Biochemist: We have a nanobody designed against a DUF5655 domain-containing protein from Actinomycetes.

The target sequence is: MAQQRPASAESTPEQVFSNSPERLRIYEAVGRALSGAVPATVHTTISQVAFRNRRGFAYVWNPRRHLKTDVPAVLSIVLPRRLESSRFKEIVHPSPGVWMHHLELRTVEDIDDEVAGWLEEAFAAAG

The starting binder is: QVQLVESGGGLVQPGRSLRLSCAASGYISEFWLMAWYRQAPGKQRELVASILLEDYIYYADSVKGRFTISRDNGKNTVYLQMNSLKPEDTAVYYCNVGGPTYWGQGTQVTVSS

Predicted complex (target, then binder):
């Protein structure tokens, strides 16, 4: 009930992704993969869009805001286990039972059934 | 390409507080893990606390309730507030970013009578 939004000017996905149609299409594909399967909520900050159950489990962000890269977007997926896939640019292990996987997204086709399955698992683990 | 500089260590009496700072010289992503480790003489380096985004904060059992990790993204700085210090907290404290990629030189914390 008492859910609070950021106090300053609200961020939108358009602002996070610099009004880039390319990035927005990719972000929207992540949203579609989730909204068709799980009731995640969305929290948008100036730097990222977070998909949440009880806590954040998937994040879409724009790496080109601060890094020299041609990658349009990154999807970061949090799971209680380390995924075995060569698709991840980097896997971060902040604590026991928490693994964050960074998936570079170049086209909407990168968000396939395998990614959707990971997102569903991550949503369930974040409950 | 990132350099980390720890500060805030020193000699203090048991029960006192210290605040450690770790300033990064270049951009650090909020999606990279920021952590404090410590190493006491003759012991292995151990994780003390880590922070990833706002949602993922971890503390070792030995410091939980006494230490608080925080970050200031605007300053590329991570802090460790250490309250109720004990002699067993004596160690060199190291800042770490993004797994094994970047380490600071360390700052000595000594808690002694």
């Amino acid at each position: 009930m008492a859910q609070q939004r950021p106090a300053s000017a609200e961020s939108t996905p358009e602002q996070v992704f610099s009004n880039s149609p390319e990035r927005l299409r990719i972000y929207e594909a992540v949203g579609r993969a989730l909204s068709g399967a799980v009731p995640a909520t969305v929290h948008t900050t100036i730097s990222q869009v977070a998909f949440r159950n009880r806590r954040g489990f998937a994040y879409v962000w724009n790496p080109r805001r601060h890094l020299k890269t041609d990658v349009p977007a990154v999807l970061s997926i949090v799971l209680p286990r380390r995924l075995e896939s060569s698709r991840f640019k980097e896997i971060v292990h902040p604590s026991p039972g928490v693994w964050m996987h960074h998936l570079e997204l170049r086209t909407v086709e990168d968000i396939d059934d395998e990614v959707a399955g990971w997102l569903e698992e991550a949503f369930a683990a974040a409950g | 390409q990132v350099q980390l500089v720890e500060s805030g260590g020193g000699l203090v009496q048991p029960g006192r507080s210290l605040r450690l700072s770790c300033a990064a010289s270049g951009y650090i992503s909020e999606f990279w893990l920021m952590a404090w480790y410590r190493q006491a003489p003759g012991k292995q380096r151990e994780l003390v606390a880590s922070i990833l985004l706002e949602d993922y904060i971890y503390y070792a059992d030995s410091v939980k309730g006494r230490f608080t990790i925080s970050r200031d993204n605007g300053k590329n700085t991570v802090y460790l507030q250490m309250n109720s210090l004990k002699p067993e907290d004596t160690a060199v404290y190291y800042c770490n970013v993004g797994g094994p990629t970047y380490w600071g030189q360390g700052t000595q914390v000594t808690v002694s009578s």

How does it sit on the target?

Structural biologist: Every structure and change in binding here comes from computation, not measurement. Numbering runs sequentially along each chain, without an antibody scheme.

In the binder's CDR1 loop, Tyr27 rests against target His66 and Leu67, Glu30 hydrogen-bonds to target Ser47, and Phe31 lies among target Gln48, Tyr59, Trp61, Ser76 and His102. Binder Leu33, Ser50 and Leu52 gather around target Pro94. Further along CDR2, Asp55 forms a salt bridge with target Arg52, Tyr56 lies against target Arg55, Val78 and Val98, and Tyr58 covers target Ser95 and Pro96.

Biochemist: For the first step, does Phe31His make the nanobody bind better?

Structural biologist: No, predicted binding stays about the same. Histidine keeps the packing against target Gln48 and Trp61 and hydrogen-bonds to Gln48 and, through its backbone, to target His102. Phenylalanine's other packing goes, and binder Tyr27 leaves target Leu67. The polar gains may offset those losses. The starting design remains the incumbent, the best so far, on which edits are made.

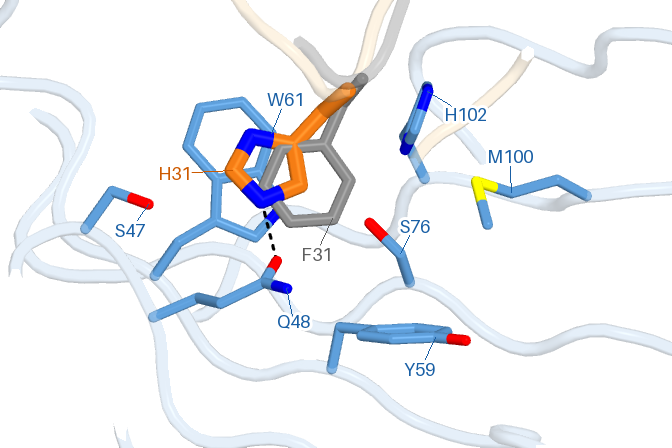
Phe31His near target Gln48, Trp61 and His102, with the old side chain gray, the new one orange and target residues blue. Throughout, dashed lines are the polar contacts of just the one model drawn; the text goes by what most predictions agree on, which may be fewer bonds.

Biochemist: Does Leu52Gln weaken or strengthen binding?

Structural biologist: It weakens predicted binding sharply. Leucine sits against target Pro94 and Met100, whereas the variant cannot be placed reliably. A polar amide probably suits that nonpolar patch poorly.

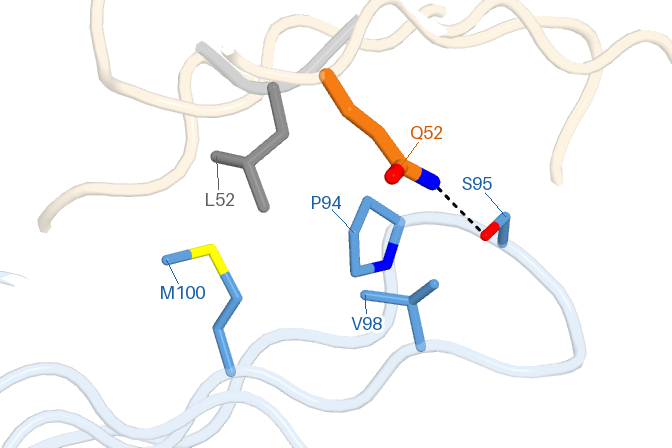
Leu52Gln beside target Pro94 and Met100.

Biochemist: Is the Tyr56Leu variant a stronger binder than the incumbent?

Structural biologist: No, it is predicted to be far weaker, with no dependable bound arrangement. Tyrosine spans target Arg55, Val78 and Val98 and hydrogen-bonds to the backbone of target Gly56. Leucine is hydrophobic too, but presumably cannot replace the ring's reach or the hydroxyl.

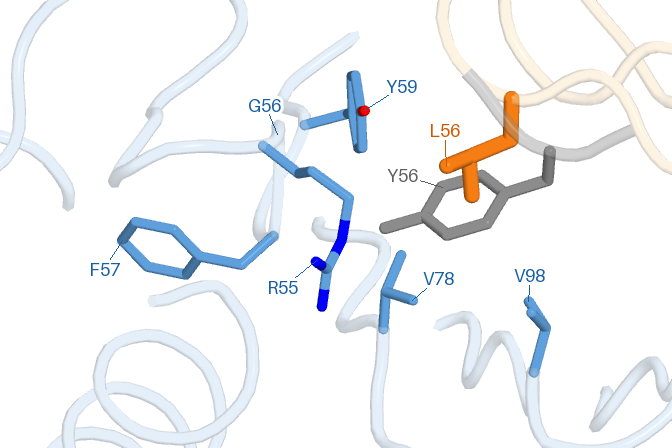
Tyr56Leu among target Arg55, Gly56, Val78 and Val98.

Biochemist: What do Leu33Ser and Leu52Val together do to complex formation?

Structural biologist: They are predicted to favor it, and this variant becomes the incumbent. Serine still touches target Pro94, as Leu33 does, while valine keeps target Met100 but gives up packing against Pro94. Smaller side chains may let the binder settle more easily around that proline, though neither edit can be credited alone.

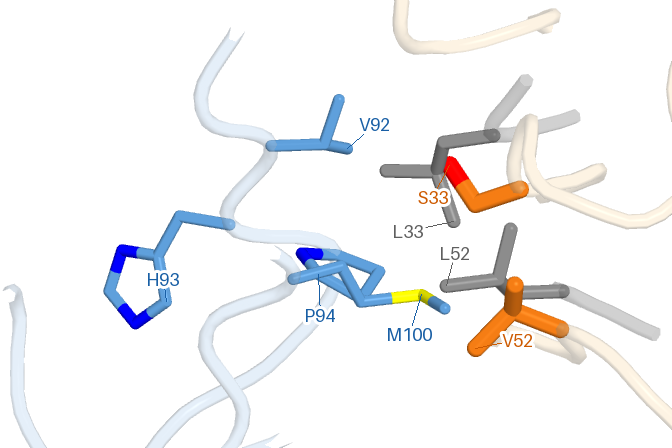
Leu33Ser and Leu52Val near target Val92, Pro94 and Met100.

Biochemist: I need a binder at least as good as the incumbent. Does combining Tyr27Asn, Leu53Val and Tyr58His clear that bar?

Structural biologist: No, it falls far short in the prediction, and its placement is uncertain. In the incumbent, Tyr27 meets target His66, Leu53 meets target Tyr59 and Met100, and Tyr58 meets target Ser95 and Pro96. Shrinking them all may remove too much packing, but their effects cannot be separated here.

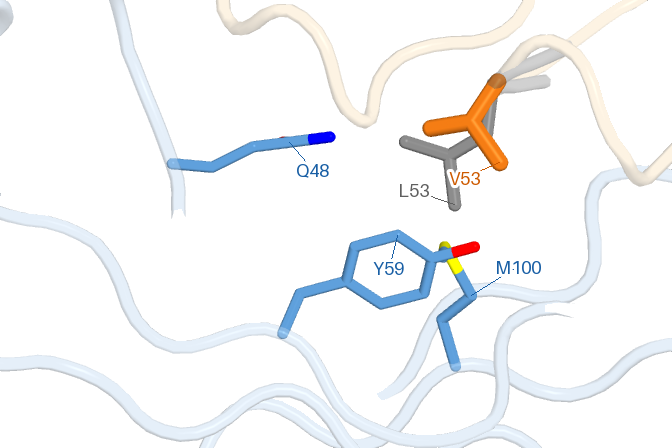
Leu53Val near target Gln48, Tyr59 and Met100.

Biochemist: Does Glu30Gln outperform the incumbent?

Structural biologist: No, it is predicted to underperform badly. Glutamine retains the hydrogen bond to target Ser47 and adds another to target Gln48, so the contacts do not explain the drop. The lost negative charge may matter.

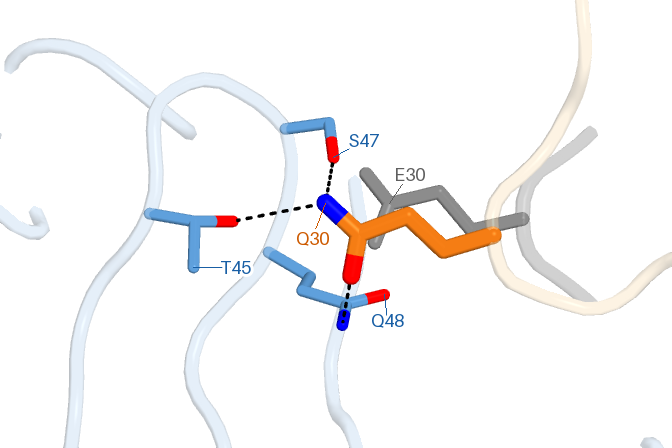
Glu30Gln beside target Thr45, Ser47 and Gln48.

Biochemist: Quick question: does Gly99Pro, in CDR3, improve binding?

Structural biologist: No, modelled binding is worse. Glycine only grazes target Glu90 and Val92, and proline makes no lasting contact. The binder shifts: its Trp32 gains packing against target Trp61, Met100 and His102, while other CDR1 residues lose their hold on target His66, Ser47 and Gln48. Proline's rigid backbone may force that rearrangement.

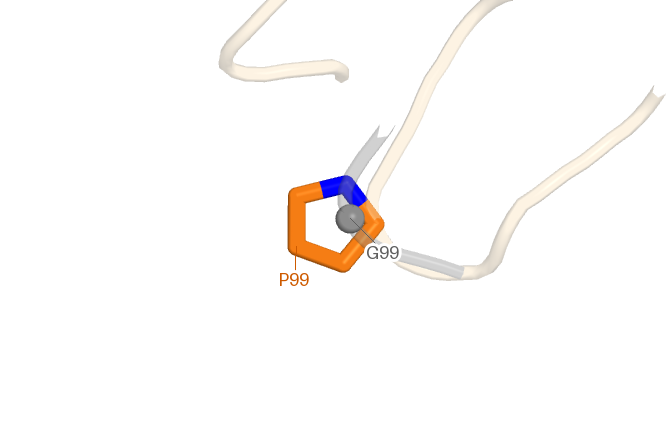
Gly99Pro, with the earlier binder laid onto the variant's pose and no target residue close enough to draw.

Biochemist: Does Thr101Lys strengthen binding or weaken it?

Structural biologist: It is expected to weaken it. Neither residue at this CDR3 position touches the target consistently, yet binder Ser50 loses its hydrogen bond to the backbone of target Pro94. The effect looks indirect, and its route is unclear.

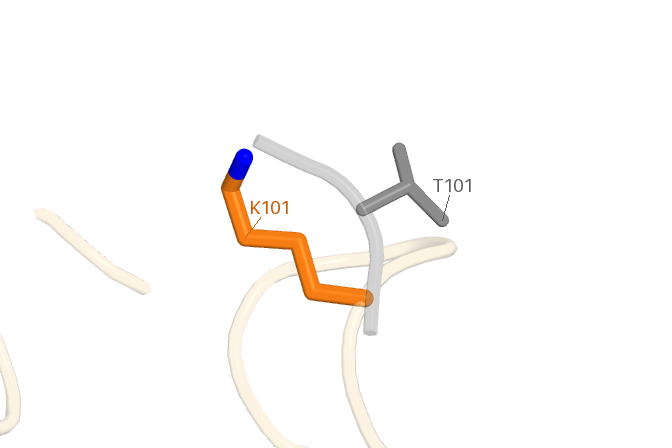
Thr101Lys, with no target residue close enough to draw.

Biochemist: Do Tyr27Met and Asp55Ser together give a stronger binder?

Structural biologist: No, a much weaker one by prediction, without a trustworthy pose. The incumbent's Tyr27 leans on target His66, while its Asp55 pairs with target Arg52 and hydrogen-bonds to the backbone of target Gly56. Serine cannot form that salt bridge, a plausible cost, though methionine may contribute.

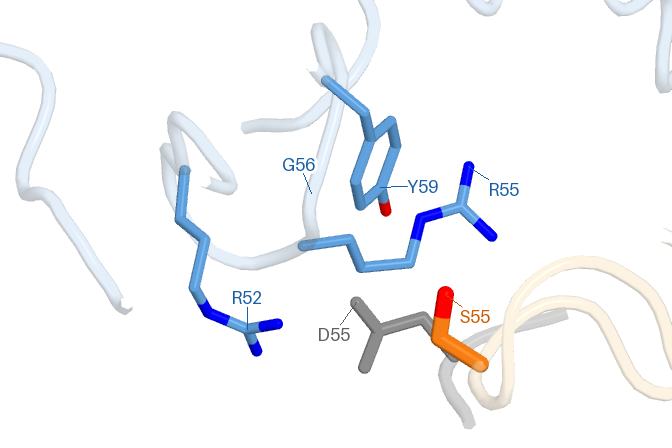
Asp55Ser near target Arg52 and Gly56, with the variant laid onto the earlier design's pose.

Biochemist: Predict the effect of Ser33Tyr on complex formation.

Structural biologist: It is predicted to be strongly disfavored. Tyrosine still touches target Pro94, but the binder moves. Its Phe31 leaves target Tyr59 and Trp61, its Tyr27 leaves target His66, and its Tyr27 and Glu30 meet target Ile46. The ring seems too bulky for the space beside the proline.

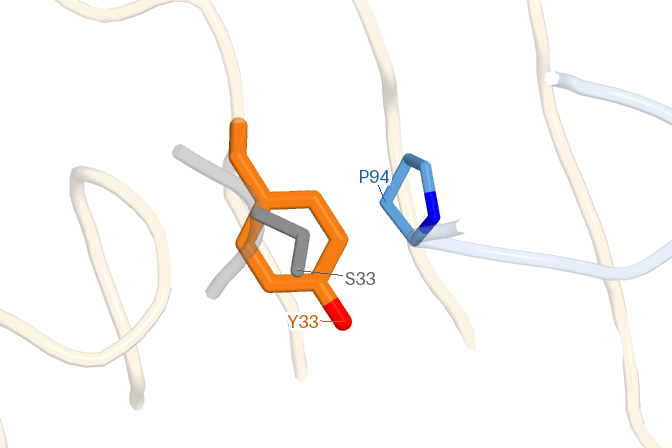
Ser33Tyr beside target Pro94.

Biochemist: Does Leu53Trp with Tyr56Gln at least match the incumbent?

Structural biologist: No, computed binding falls far below it, and no convincing complex emerges. Tryptophan may crowd target Tyr59 and Met100, where leucine fits, while glutamine removes the ring lying against target Arg55, Val78 and Val98. Either could be responsible.

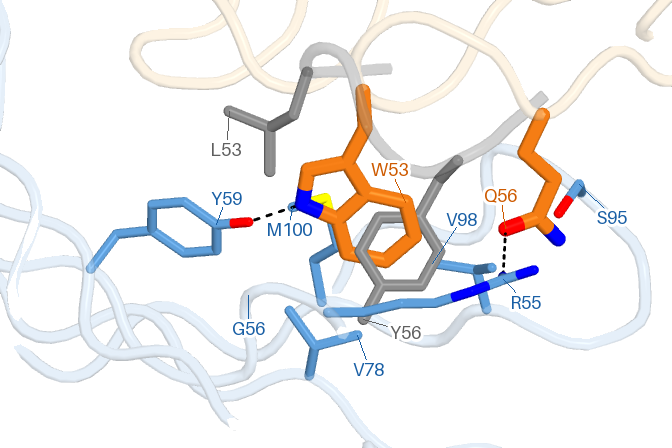
Leu53Trp and Tyr56Gln near target Arg55, Tyr59, Val78, Val98 and Met100.

Biochemist: Does Leu53Val alone outperform the incumbent?

Structural biologist: Yes, it is predicted to, and it is carried forward. Valine keeps leucine's contacts with target Tyr59 and Met100. Binder Phe31 leaves target Ser76 but gains a backbone hydrogen bond to target His102, and binder Trp32 hydrogen-bonds to target Glu90. The shorter side chain may help CDR1 settle. This suggests the earlier triple variant suffers from Tyr27Asn, Tyr58His or the combination.

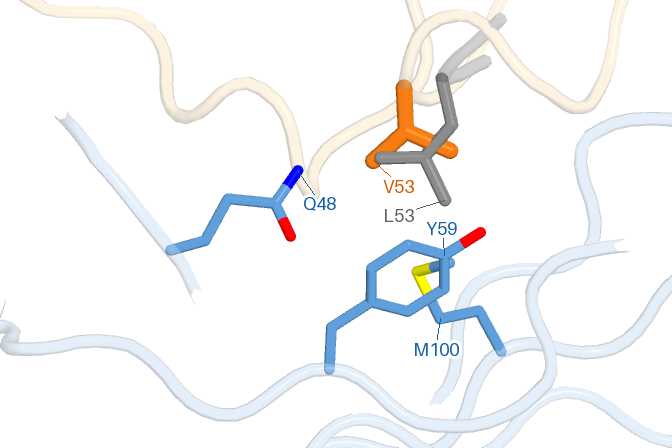
Leu53Val beside target Gln48, Tyr59 and Met100.

Biochemist: Does Phe31Ser make it bind better?

Structural biologist: Yes, predicted binding goes up, giving a new incumbent. Serine trades the ring's broad packing for a hydrogen bond to target Gln48. Binder Ser29 now touches target Trp61, and binder Glu30 gains target Thr45 and Gln48. Meanwhile, binder Trp32 loses its bond to target Glu90, and binder Val52 and Val53 loosen from target Met100. The new contacts around the glutamine apparently outweigh those losses.

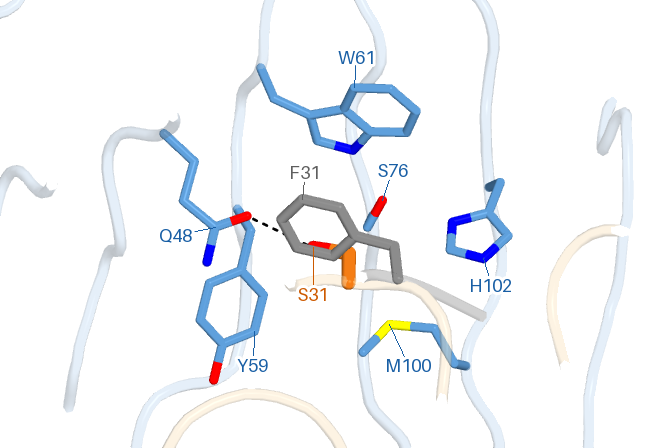
Phe31Ser among target Gln48, Tyr59, Trp61 and His102.

Biochemist: Do Glu30Asp and Asp55Thr together weaken or strengthen binding?

Structural biologist: They weaken it greatly in the model. Asp30 still reaches target Thr45 and Gln48, and now bonds to target Ser47 through its backbone. Thr55 keeps the packing against target Arg55 but loses the salt bridge to target Arg52 and the bond to target Gly56. That loss is the likelier cause, and new CDR1 contacts with target His66 and Gln48 do not compensate, but the edits are not separated.

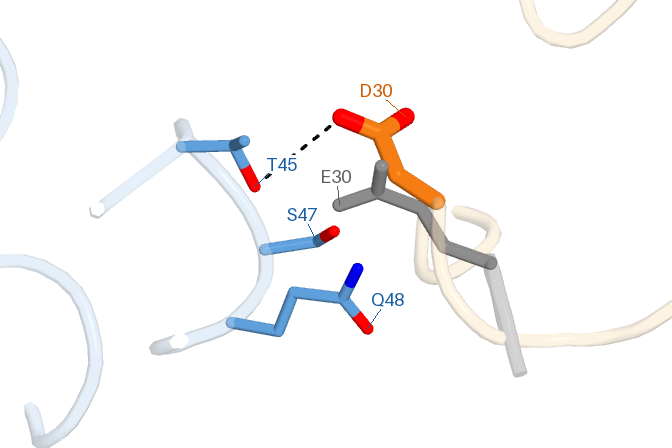
Glu30Asp beside target Thr45, Ser47 and Gln48.

Biochemist: Is Tyr56Asp stronger than the incumbent?

Structural biologist: No, it is computed to be far weaker. Aspartate holds none of tyrosine's contacts, and neighboring binder Asp55 loses target Arg52, Arg55 and Gly56, despite some gains in CDR1. The ring probably both covers the target's valines and steadies Asp55 for its salt bridge.

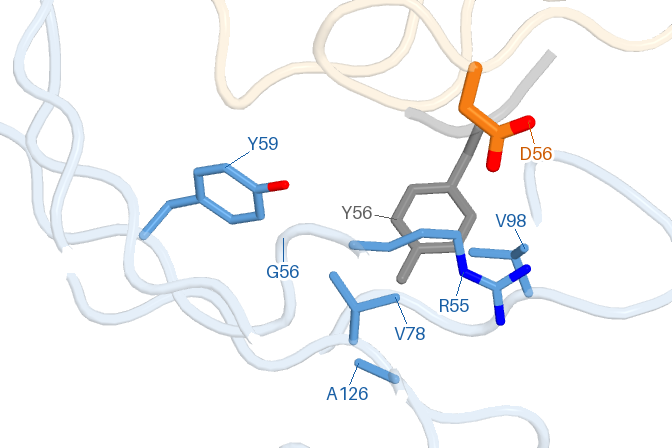
Tyr56Asp near target Arg55, Gly56, Val78 and Val98.

Biochemist: How should Tyr27Arg, Glu30Asp and Gly99Glu together affect complex formation?

Structural biologist: The prediction disfavors it heavily, and the binder shifts. Arg27 exchanges packing against target His66 and Leu67 for a backbone bond to that histidine, and lies near the like charge of target Arg65. Glu99 presses against target Glu90, which glycine only brushes. Asp30 keeps glutamate's partners. Repulsion is a plausible explanation, though no single edit can be blamed.

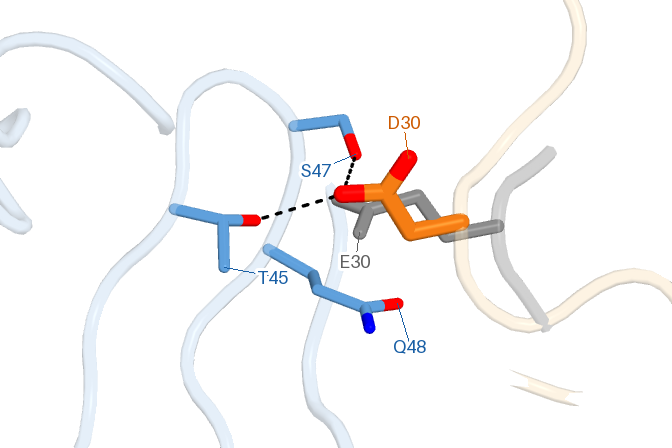
Glu30Asp with target Thr45, Ser47 and Gln48.

Biochemist: Is a variant with Trp32Phe, Glu54Arg and Tyr56Phe at least as good as the incumbent?

Structural biologist: No, it is predicted to fall short. Phe32 keeps target Trp61 and His102 but loses target Leu67. Arg54 replaces a salt bridge to target Arg52 with a nearby positive charge. Phe56 preserves tyrosine's packing but not its bond to target Gly56. Each could cost something, although keeping the ring may explain why the drop is milder than in other steps that replace Tyr56.

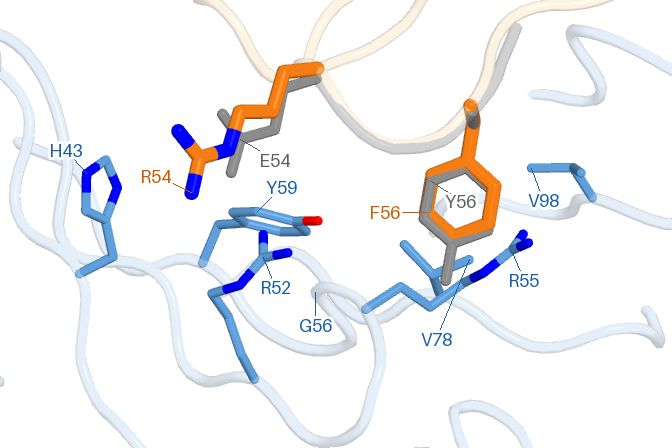
Glu54Arg and Tyr56Phe near target Arg52, Arg55, Gly56 and Val98.

Biochemist: Does Ser33Lys outperform the incumbent?

Structural biologist: No, its predicted binding is far poorer. Lysine keeps target Pro94 and adds target Val92, and CDR1 gains contacts with target His66, so the contacts alone do not explain it. Fitting a long, charged side chain against nonpolar residues may be costly, consistent with tyrosine's poor showing here.

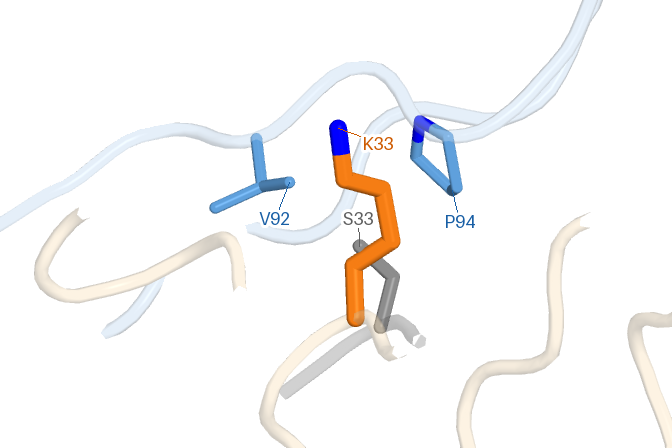
Ser33Lys beside target Val92 and Pro94.

Biochemist: Do Ser31His, Val52Ile and Ile57Thr together improve binding?

Structural biologist: Yes, predicted binding rises, and all three are kept. His31 retains the hydrogen bond to target Gln48, adds packing against target Trp61 and bonds through its backbone to target His102. Ile52 rests against target Val92, Pro94 and Met100, where valine makes only glancing contact. Position 57 has no persistent contact either way.

Binder Trp32 regains target Glu90, binder Val53 regains target Met100, and binder Asp55 bonds to target Tyr59, while binder Ser29 and Glu30 give up their contacts with target Trp61, Thr45 and Gln48. Fuller packing may explain the gain, but the credit belongs to the set.

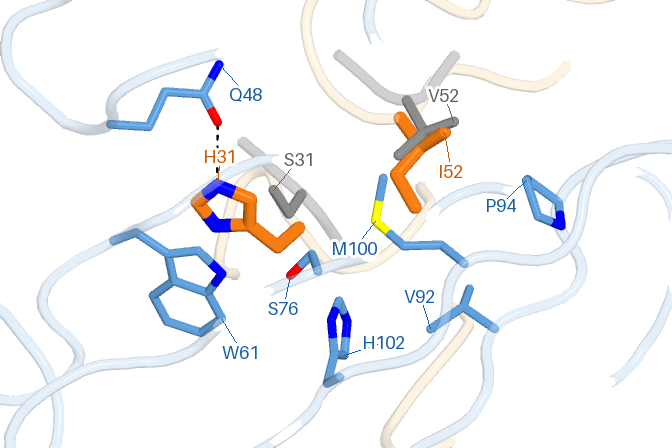
Ser31His and Val52Ile near target Gln48, Trp61, Val92, Pro94, Met100 and His102.

Biochemist: Which design is best overall?

Structural biologist: That last one, with Phe31His, Leu33Ser, Leu52Ile, Leu53Val and Ile57Thr relative to the start. It is predicted to bind far better than the starting design, and its interface is modelled with confidence.

Its sequence is: QVQLVESGGGLVQPGRSLRLSCAASGYISEHWSMAWYRQAPGKQRELVASIIVEDYTYYADSVKGRFTISRDNGKNTVYLQMNSLKPEDTAVYYCNVGGPTYWGQGTQVTVSS

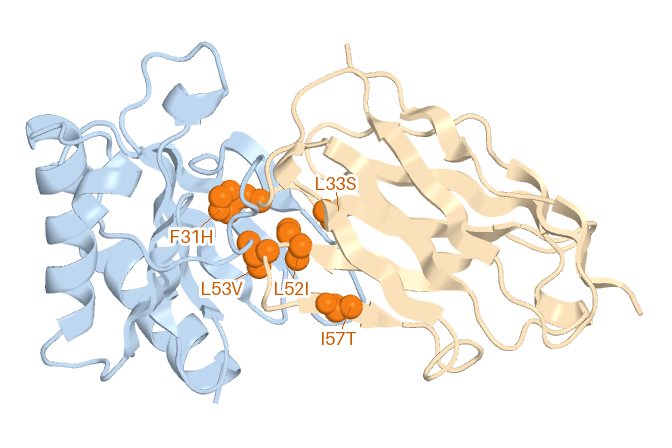
The whole final complex, with the target pale blue, the binder pale orange and side chains that differ from the start as orange spheres.

Biochemist: So what does this target want from a binder?

Structural biologist: The predictions favor an interface carried by CDR1 and CDR2. In CDR2, they favor Tyr56 against target Arg55, Val78 and Val98, with acidic residues at binder positions 54 and 55 near target Arg52. They prefer a branched hydrophobic side chain at binder position 52 and a compact valine at 53, around target Met100.

In CDR1, they favor glutamate at 30, a hydrogen-bonding partner for target Gln48 at 31, and a small residue at 33 beside target Pro94. Context matters, since histidine at 31 makes little difference in the starting design yet belongs to the best one. Binder Tyr27, Trp32 and Tyr58 seem worth keeping, though each is changed only alongside other edits.

The predictions argue against bulk at binder position 33, a polar residue at 52, losing the ring at 56, proline at 99, lysine at 101, and probably like charges facing target Arg52, Arg65 or Glu90.